Engineer: A methionine flanked by prolines marks this loop-rich site on our target, a carboxypeptidase regulatory-like domain-containing protein from Gimesia.

The target sequence is: MRNHVLFLFSAIILLGTSCNGAPDDTPKTVEVTGIITMKDKPISGASVVFMPESGPSAIGITDASGAYALKTGKVIGATPGQHVVTITSGGETPMPGTEEAKSDKTKPEIPVDYGDPKKSGLTANVKASGNNKFDFKLN

The starting minibinder is: SEKYYLIKELSDLIDQIQKFIMKSDDDKIDEEKQKEILEALKESAPYFDDEEELQALVNMVKNQSKNKSQYIILYNILYQIYLYLKEKELSQ

Folding the sequences together gives this model.
């Protein structure tokens, strides 16, 4: 049974199964969560966008407690660094002309400026390590 | 290959769209940028799962929407296509 040593898979580190070894534009993310309130009340169904200086935005939707967790595409979290944050009523980020924008007939009252990156006044500095919880108290 | 040209085009547009979203005082994109985005959307059509999604983006750009949140959606989708193509290029 000495032949089990050749089963260390050193020769089976097959080049064909892992092709993603190049230097990449793939964002390195960290977990980001938080709670959104409007006039001290949690907001359910709000769209939260963290937009970094470069690279893809991270998006989360608040639950019934006003809690959100960000994803960048399918990857959990957001890239480290400074982000501009926007917060809109549920469905405010749907594609133009899609039925998703019409599914929310009664929107939470979120001032429209919070949905404009230039006017929101909301920022977050996402740290490369540690706890990234960002709560926003909207008025 | 043909994917190589699209990757470079998306890289350039992603940067320009982000600058419009974050820094531009203009309410809408200019006509030259509009044309470039529409061409990129046409070339990206094979990478959309839903033609209605593609058409909604095309219409938003054609109408020169003033809604910055809709341009954030466009940016994220083009960035995801760019990353997908980069990954596929490297795996081949």
């Amino acid at each position: 049974m000495r032949n089990h040593v050749l089963f260390l898979f050193s020769a089976i580190i097959l080049l064909g199964t892992s092709c993603n070894g190049a230097p990449d534009d793939t964002p390195k993310t960290v977990e980001v969560t938080g709670i959104i309130t409007m006039k001290d009340k949690p907001i359910s169904g709000a769209s939260v966008v963290f937009m970094p200086e470069s690279g893809p935005s991270a998006i989360g939707i608040t639950d019934a407690s006003g809690a959100y967790a960000l994803k960048t595409g399918k990857v959990i979290g957001a890239t480290p660094g400074q982000h501009v944050v926007t917060i809109t009523s549920g469905g405010e980020t749907p594609m133009p002309g899609t039925e998703e924008a019409k599914s929310d007939k009664t929107k939470p009252e979120i001032p429209v400026d919070y949905g404009d990156p230039k006017k929101s006044g909301l920022t977050a500095n996402v740290k490369a390590s540690g706890n990234n919880k960002f709560d926003f108290k909207l008025n | 290959s043909e994917k190589y040209y699209l990757i470079k085009e998306l890289s350039d547009l992603i940067d320009q769209i982000q600058k419009f979203i974050m820094k531009s005082d203009d309410d809408k994109i200019d006509e030259e940028k509009q044309k470039e985005i529409l061409e990129a959307l046409k070339e990206s059509a094979p990478y959309f799962d839903d033609e209605e999604e593609l058409q909604a983006l095309v219409n938003m750009v054609k109408n020169q929407s003033k809604n910055k949140s809709q341009y954030i959606i466009l940016y994220n989708i083009l960035y995801q296509i760019y990353l997908y193509l980069k990954e596929k290029e490297l795996s081949q």

Analyst: Every structure and binding effect here is a prediction and may be mistaken. Each round is compared with the best design so far, the reference.

Engineer: What do D25N in a binder loop, and S69N and Y75H in helix 4, do?

Analyst: Computed binding goes up sharply, making this the reference. The start has no reliable pose. Now binder Asn69 hydrogen-bonds to target Thr88, Asn25 grazes target Lys118, and His75 brushes target Gly55 and Pro56. The longer polar side chain at 69 may help, but no swap is isolated.

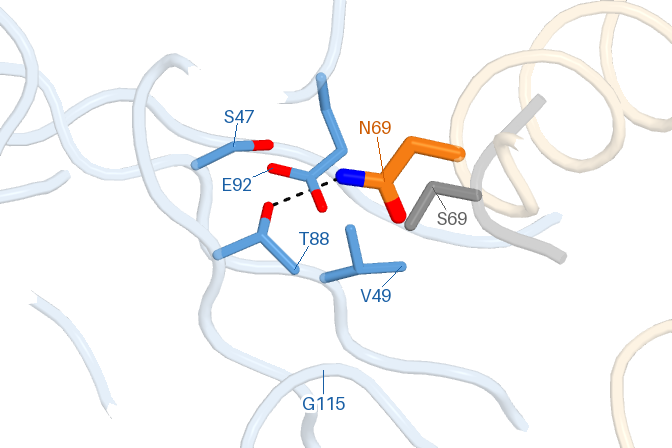
S69N is shown near target Ser47, Val49 and Thr88, with the old side chain gray, the new one orange and target residues blue. Dashes in these pictures mark polar contacts in a single prediction; the text follows the consensus of the predictions, so the two can differ.

Engineer: How about Q18T in helix 1 with K23Q in a loop?

Analyst: Computed binding goes down steeply, with no dependable pose. In the reference, binder Gln18 hydrogen-bonds to the backbone of target Pro52 and Glu53, while Lys23 only skims target Lys118. Threonine may be too short to reach that backbone.

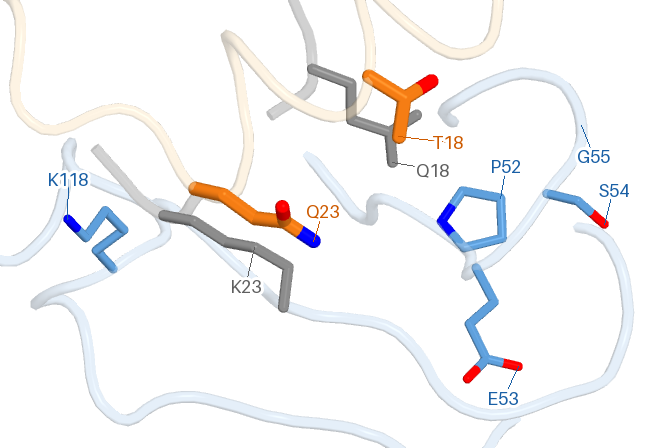
Q18T and K23Q appear with target Pro52, Glu53 and Lys118.

Engineer: And E53V in helix 3 with N76R in helix 4?

Analyst: The pair sends computed binding far down and leaves docking uncertain. Binder Glu53 normally rests on target Met95, while Asn76 lies against target Pro56 and Ser57, hydrogen-bonding to the latter's backbone. Arginine may be too long for that close fit.

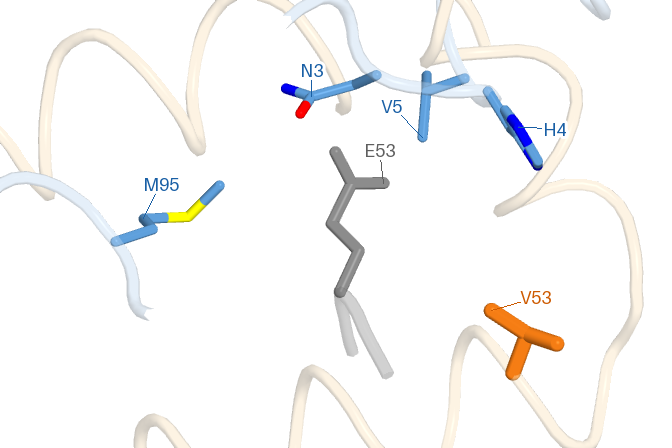
E53V is overlaid on the earlier pose, near target His4, Val5 and Met95.

Engineer: What about D49N in a loop and I77A in helix 4?

Analyst: Computed binding holds about level, so the reference stays. The pose shifts, and binder position 49 trades a glancing touch on target Leu8 for one on Leu14. Neither side chain at 77 engages the target steadily, which may explain the tolerance.

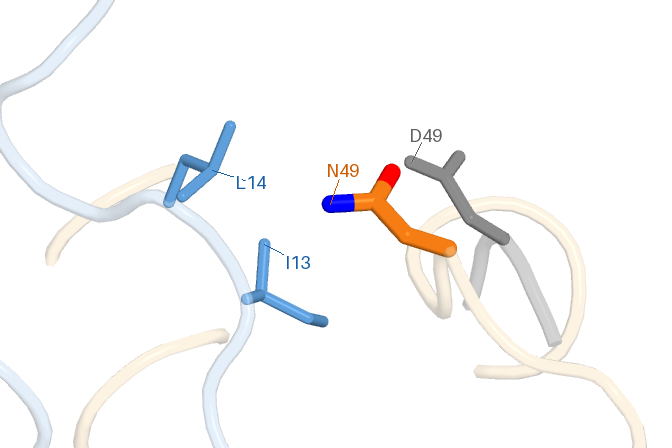
D49N appears by target Ile13 and Leu14, with the old binder overlaid on the new pose.

Engineer: Suppose we take I21F in helix 1 and A56V in helix 3?

Analyst: Down goes computed binding, by a lot, and no clear pose remains. The reference's Ile21 grazes target Met51 and Pro117, and its Ala56 sits against target Pro96. Both swaps add bulk, possibly crowding these surfaces.

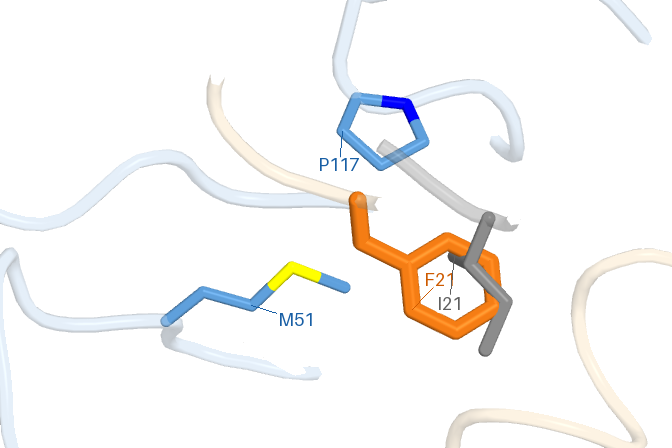
I21F is drawn with target Met51 and Pro117.

Engineer: What happens with M22Y in helix 1 and L57F in helix 3?

Analyst: Computed binding goes down heavily, without a settled pose. Binder Met22 nestles against target Met51, Val84 and Pro117 in the reference, while Leu57 just reaches target Met95. A rigid ring may fit that nonpolar patch less well than flexible methionine.

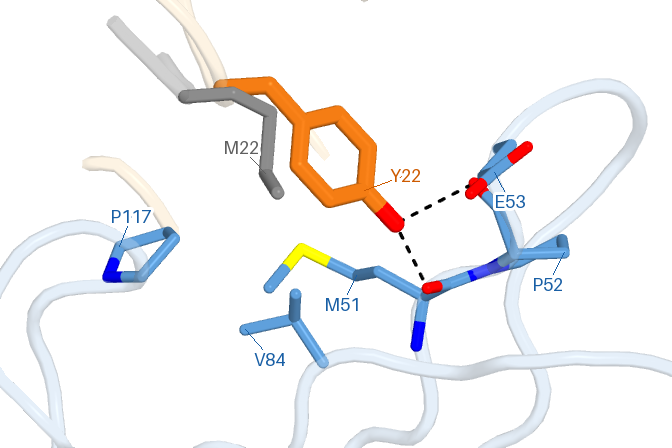
M22Y is shown with target Met51, Val84 and Pro117.

Engineer: And E53Q in helix 3, plus Y82R and E87K in helix 4?

Analyst: They take computed binding far down, and the pose becomes unreliable. Of the replaced binder residues, only Glu53 steadily touches the target, at Met95. All three swaps make the binder more positive, but the contacts don't identify a cause.

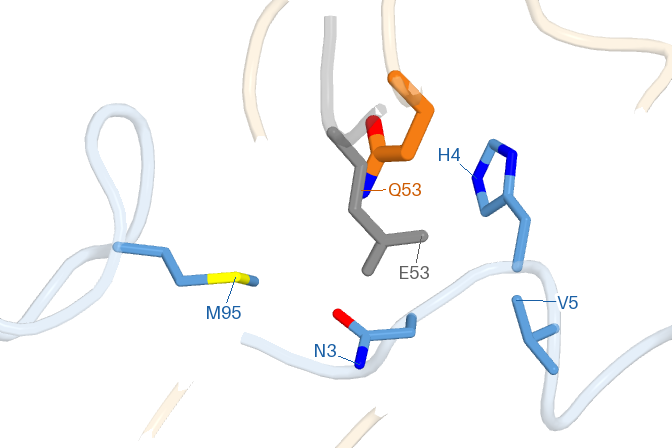
E53Q is superimposed on the earlier pose, beside target His4, Val5 and Met95.

Engineer: How do Y47R in helix 2, N67A in a loop and L83I in helix 4 fare?

Analyst: Computed binding goes a long way down, with placement uncertain. Binder Asn67 only brushes target Thr93 beforehand, and Tyr47 and Leu83 have no lasting contact, so the interface offers little explanation.

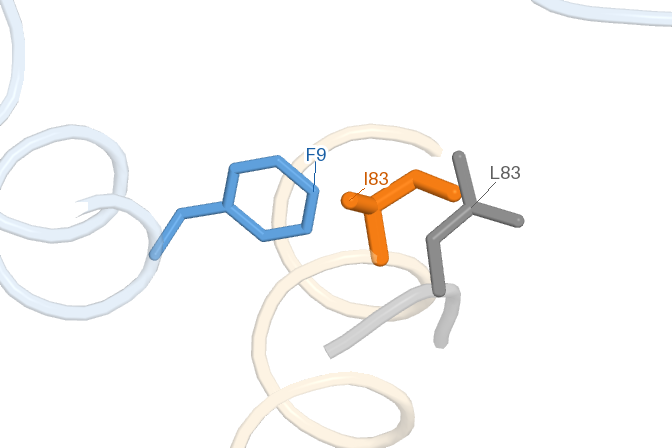
L83I is overlaid on the earlier pose, near target Phe9.

Engineer: What of Q18S in helix 1, F48Y in a loop and N69P in helix 4?

Analyst: Computed binding goes down drastically, leaving no trustworthy pose. The swaps remove the binder amides that bond to target Pro52, Glu53 and Thr88; Phe48 has no steady partner. Serine may lack the reach, and proline cannot donate a hydrogen bond.

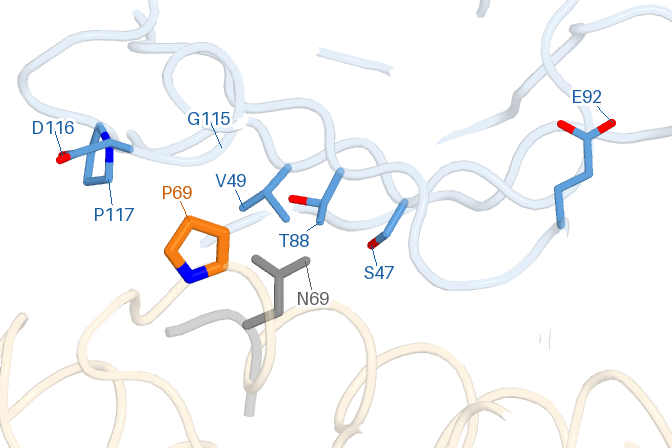
N69P appears with target Ser47, Val49 and Thr88.

Engineer: Then F48L in a loop, E53D in helix 3 and I73M in helix 4?

Analyst: Computed binding plainly goes down. Binder Glu53 and Ile73 both lean on target Met95 in the reference. In the shifted pose, Asp53 has no steady contact, Met73 only grazes target Ile59, and position 48 stays unengaged. Binder Ser24's backbone bond to target Lys118 and Asn76's packing on target Pro56 also vanish, so the damage looks distributed.

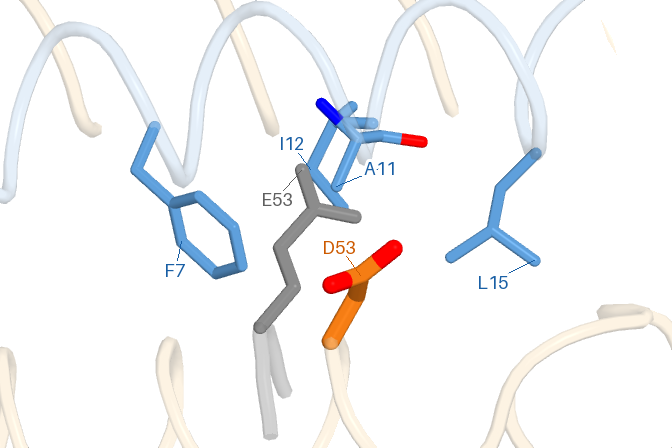
E53D is shown near target Phe7, Ile12 and Leu15, with the old binder on the new pose.

Engineer: What about D50S in a loop with E53M in helix 3?

Analyst: Computed binding goes far down, and docking is unresolved. Binder Asp50 has no steady partner, while Glu53 touches target Met95. Methionine could pack too, so lost negative charge might matter, though E53D's round keeps that charge and also suffers.

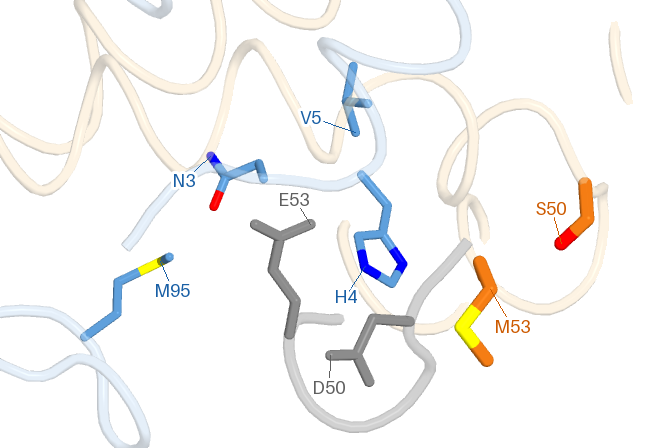
E53M and D50S are overlaid on the earlier pose, with target His4, Val5 and Met95.

Engineer: And Q64G in a loop with E87K in helix 4?

Analyst: Computed binding goes up clearly, giving a new reference. Binder Lys87, unlike the unengaged glutamate, forms a salt bridge with target Asp24 and lies against target Asp25, a plausible charge match. Position 64 stays off the interface. As the pose shifts, binder Ser24 bonds to target Asp116 and Asn25 to target Gly115's backbone. Binder Gln18 loses target Glu53, Met22 leaves target Pro117, and Ser24 trades its bond to target Lys118 for packing.

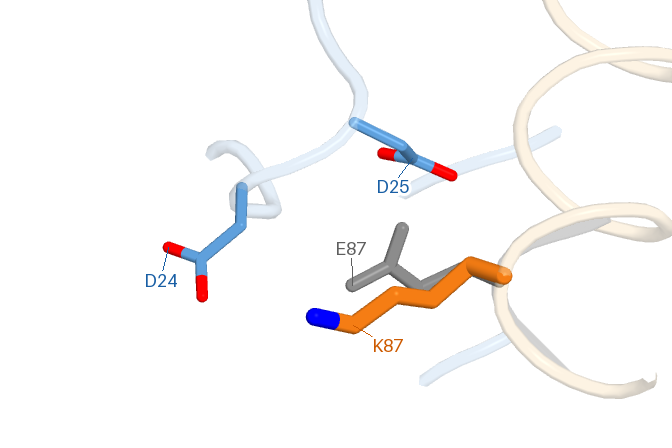
E87K appears with target Asp24 and Asp25, the old binder overlaid on the new pose.

Engineer: How about A56G and L57Y, both in helix 3?

Analyst: Up goes computed binding, plainly, and both swaps join the reference. Binder Gly56 still skims target Pro96, and Tyr57 packs on it as leucine does. Aromatic rings suit proline, and glycine may make room. The pose adjusts, restoring binder Gln18's bond to target Glu53 but breaking Gln70's to the target Met95 backbone.

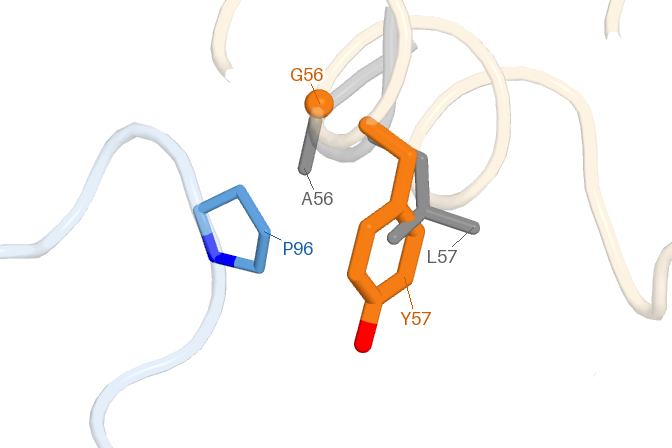
L57Y and A56G are drawn with target Pro96.

Engineer: What do Q18H in helix 1 and D49A in a loop do?

Analyst: They send computed binding down sharply. Yet binder His18 keeps the backbone bonds to target Pro52 and Glu53, and position 49 stays unengaged. Binder Ser24 and Asn25 lose their bonds to target Asp116 and Gly115, while Lys23 and Asn25 bond to target Lys118. These contacts don't readily explain so large a fall.

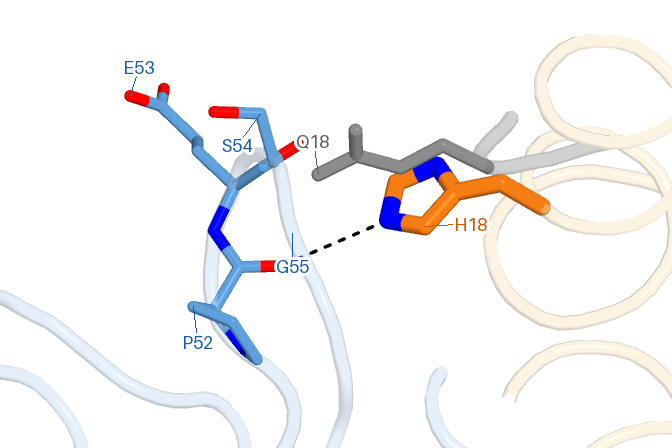
Q18H is shown with target Pro52 and Glu53.

Engineer: And M22L in helix 1, with Y79K and Y84F in helix 4?

Analyst: Computed binding goes down greatly, in a different pose. Binder Met22 covers target Met51 and Val84, and Tyr79 covers target Gly55 and Pro56; neither replacement holds a contact. Binder position 84 newly packs on target Lys74, apparently too little to offset those nonpolar losses.

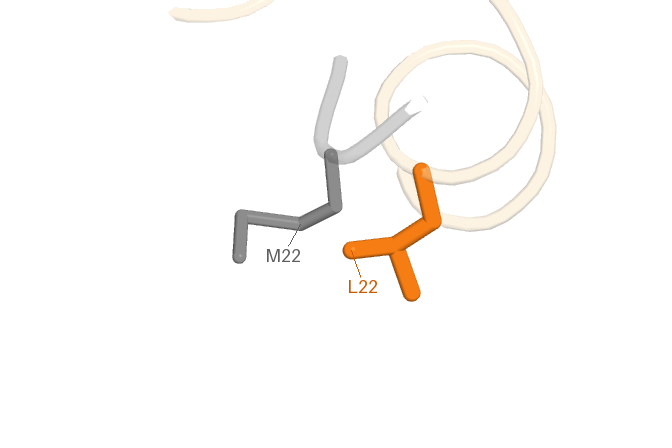
M22L is shown with the old binder on the new pose and no target residue nearby.

Engineer: What about S44A in helix 2 and Y82R in helix 4?

Analyst: Computed binding is essentially unchanged, and the reference stands. Neither position engages the target before or after. Binder Met22, Glu53 and Ile72 gain packing on target Pro117, Met95 and Met51 respectively. The Ser24 and Asn25 bonds lost with Q18H and D49A disappear here too, so they seem replaceable.

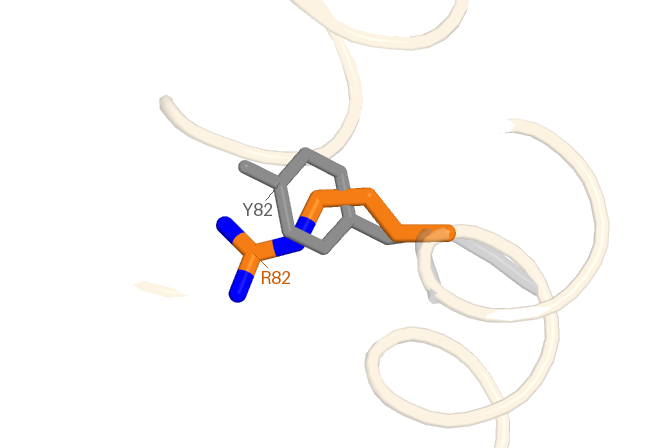
Y82R is shown with the old binder on the new pose and no target residue in range.

Engineer: Which design comes out best overall?

Analyst: The one carrying D25N, A56G, L57Y, Q64G, S69N, Y75H and E87K, with a confidently modelled interface and computed binding far above the start.

Its sequence is: SEKYYLIKELSDLIDQIQKFIMKSNDDKIDEEKQKEILEALKESAPYFDDEEELQGYVNMVKNGSKNKNQYIILHNILYQIYLYLKKKELSQ

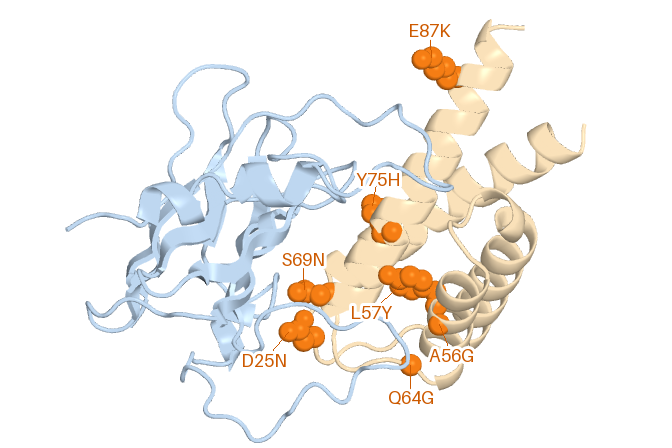
The final complex shows the target pale blue, the binder pale orange and changed side chains as orange spheres.

Engineer: So what does this target want?

Analyst: The predictions favor nonpolar cover for its prolines: binder Tyr57 and Met60 on target Pro96, Tyr79 on Pro56, and Leu83 on Pro27. Flexible binder Met22 suits target Met51 and Val84.

They also favor well-placed amides: binder Gln18 at the backbone of target Pro52 and Glu53, Asn69 at Ser47 and Thr93, Gln70 at Pro94's backbone, and Asn76 at Ser57's backbone. Charges pair binder Lys87 with target Asp25, and binder Asp26 with target Lys119.

They argue against replacing binder Gln18, Met22 or Glu53, adding bulk at 21 or 56, and putting proline at 69 or arginine at 76. Each swap comes with others, so those cautions remain inferences.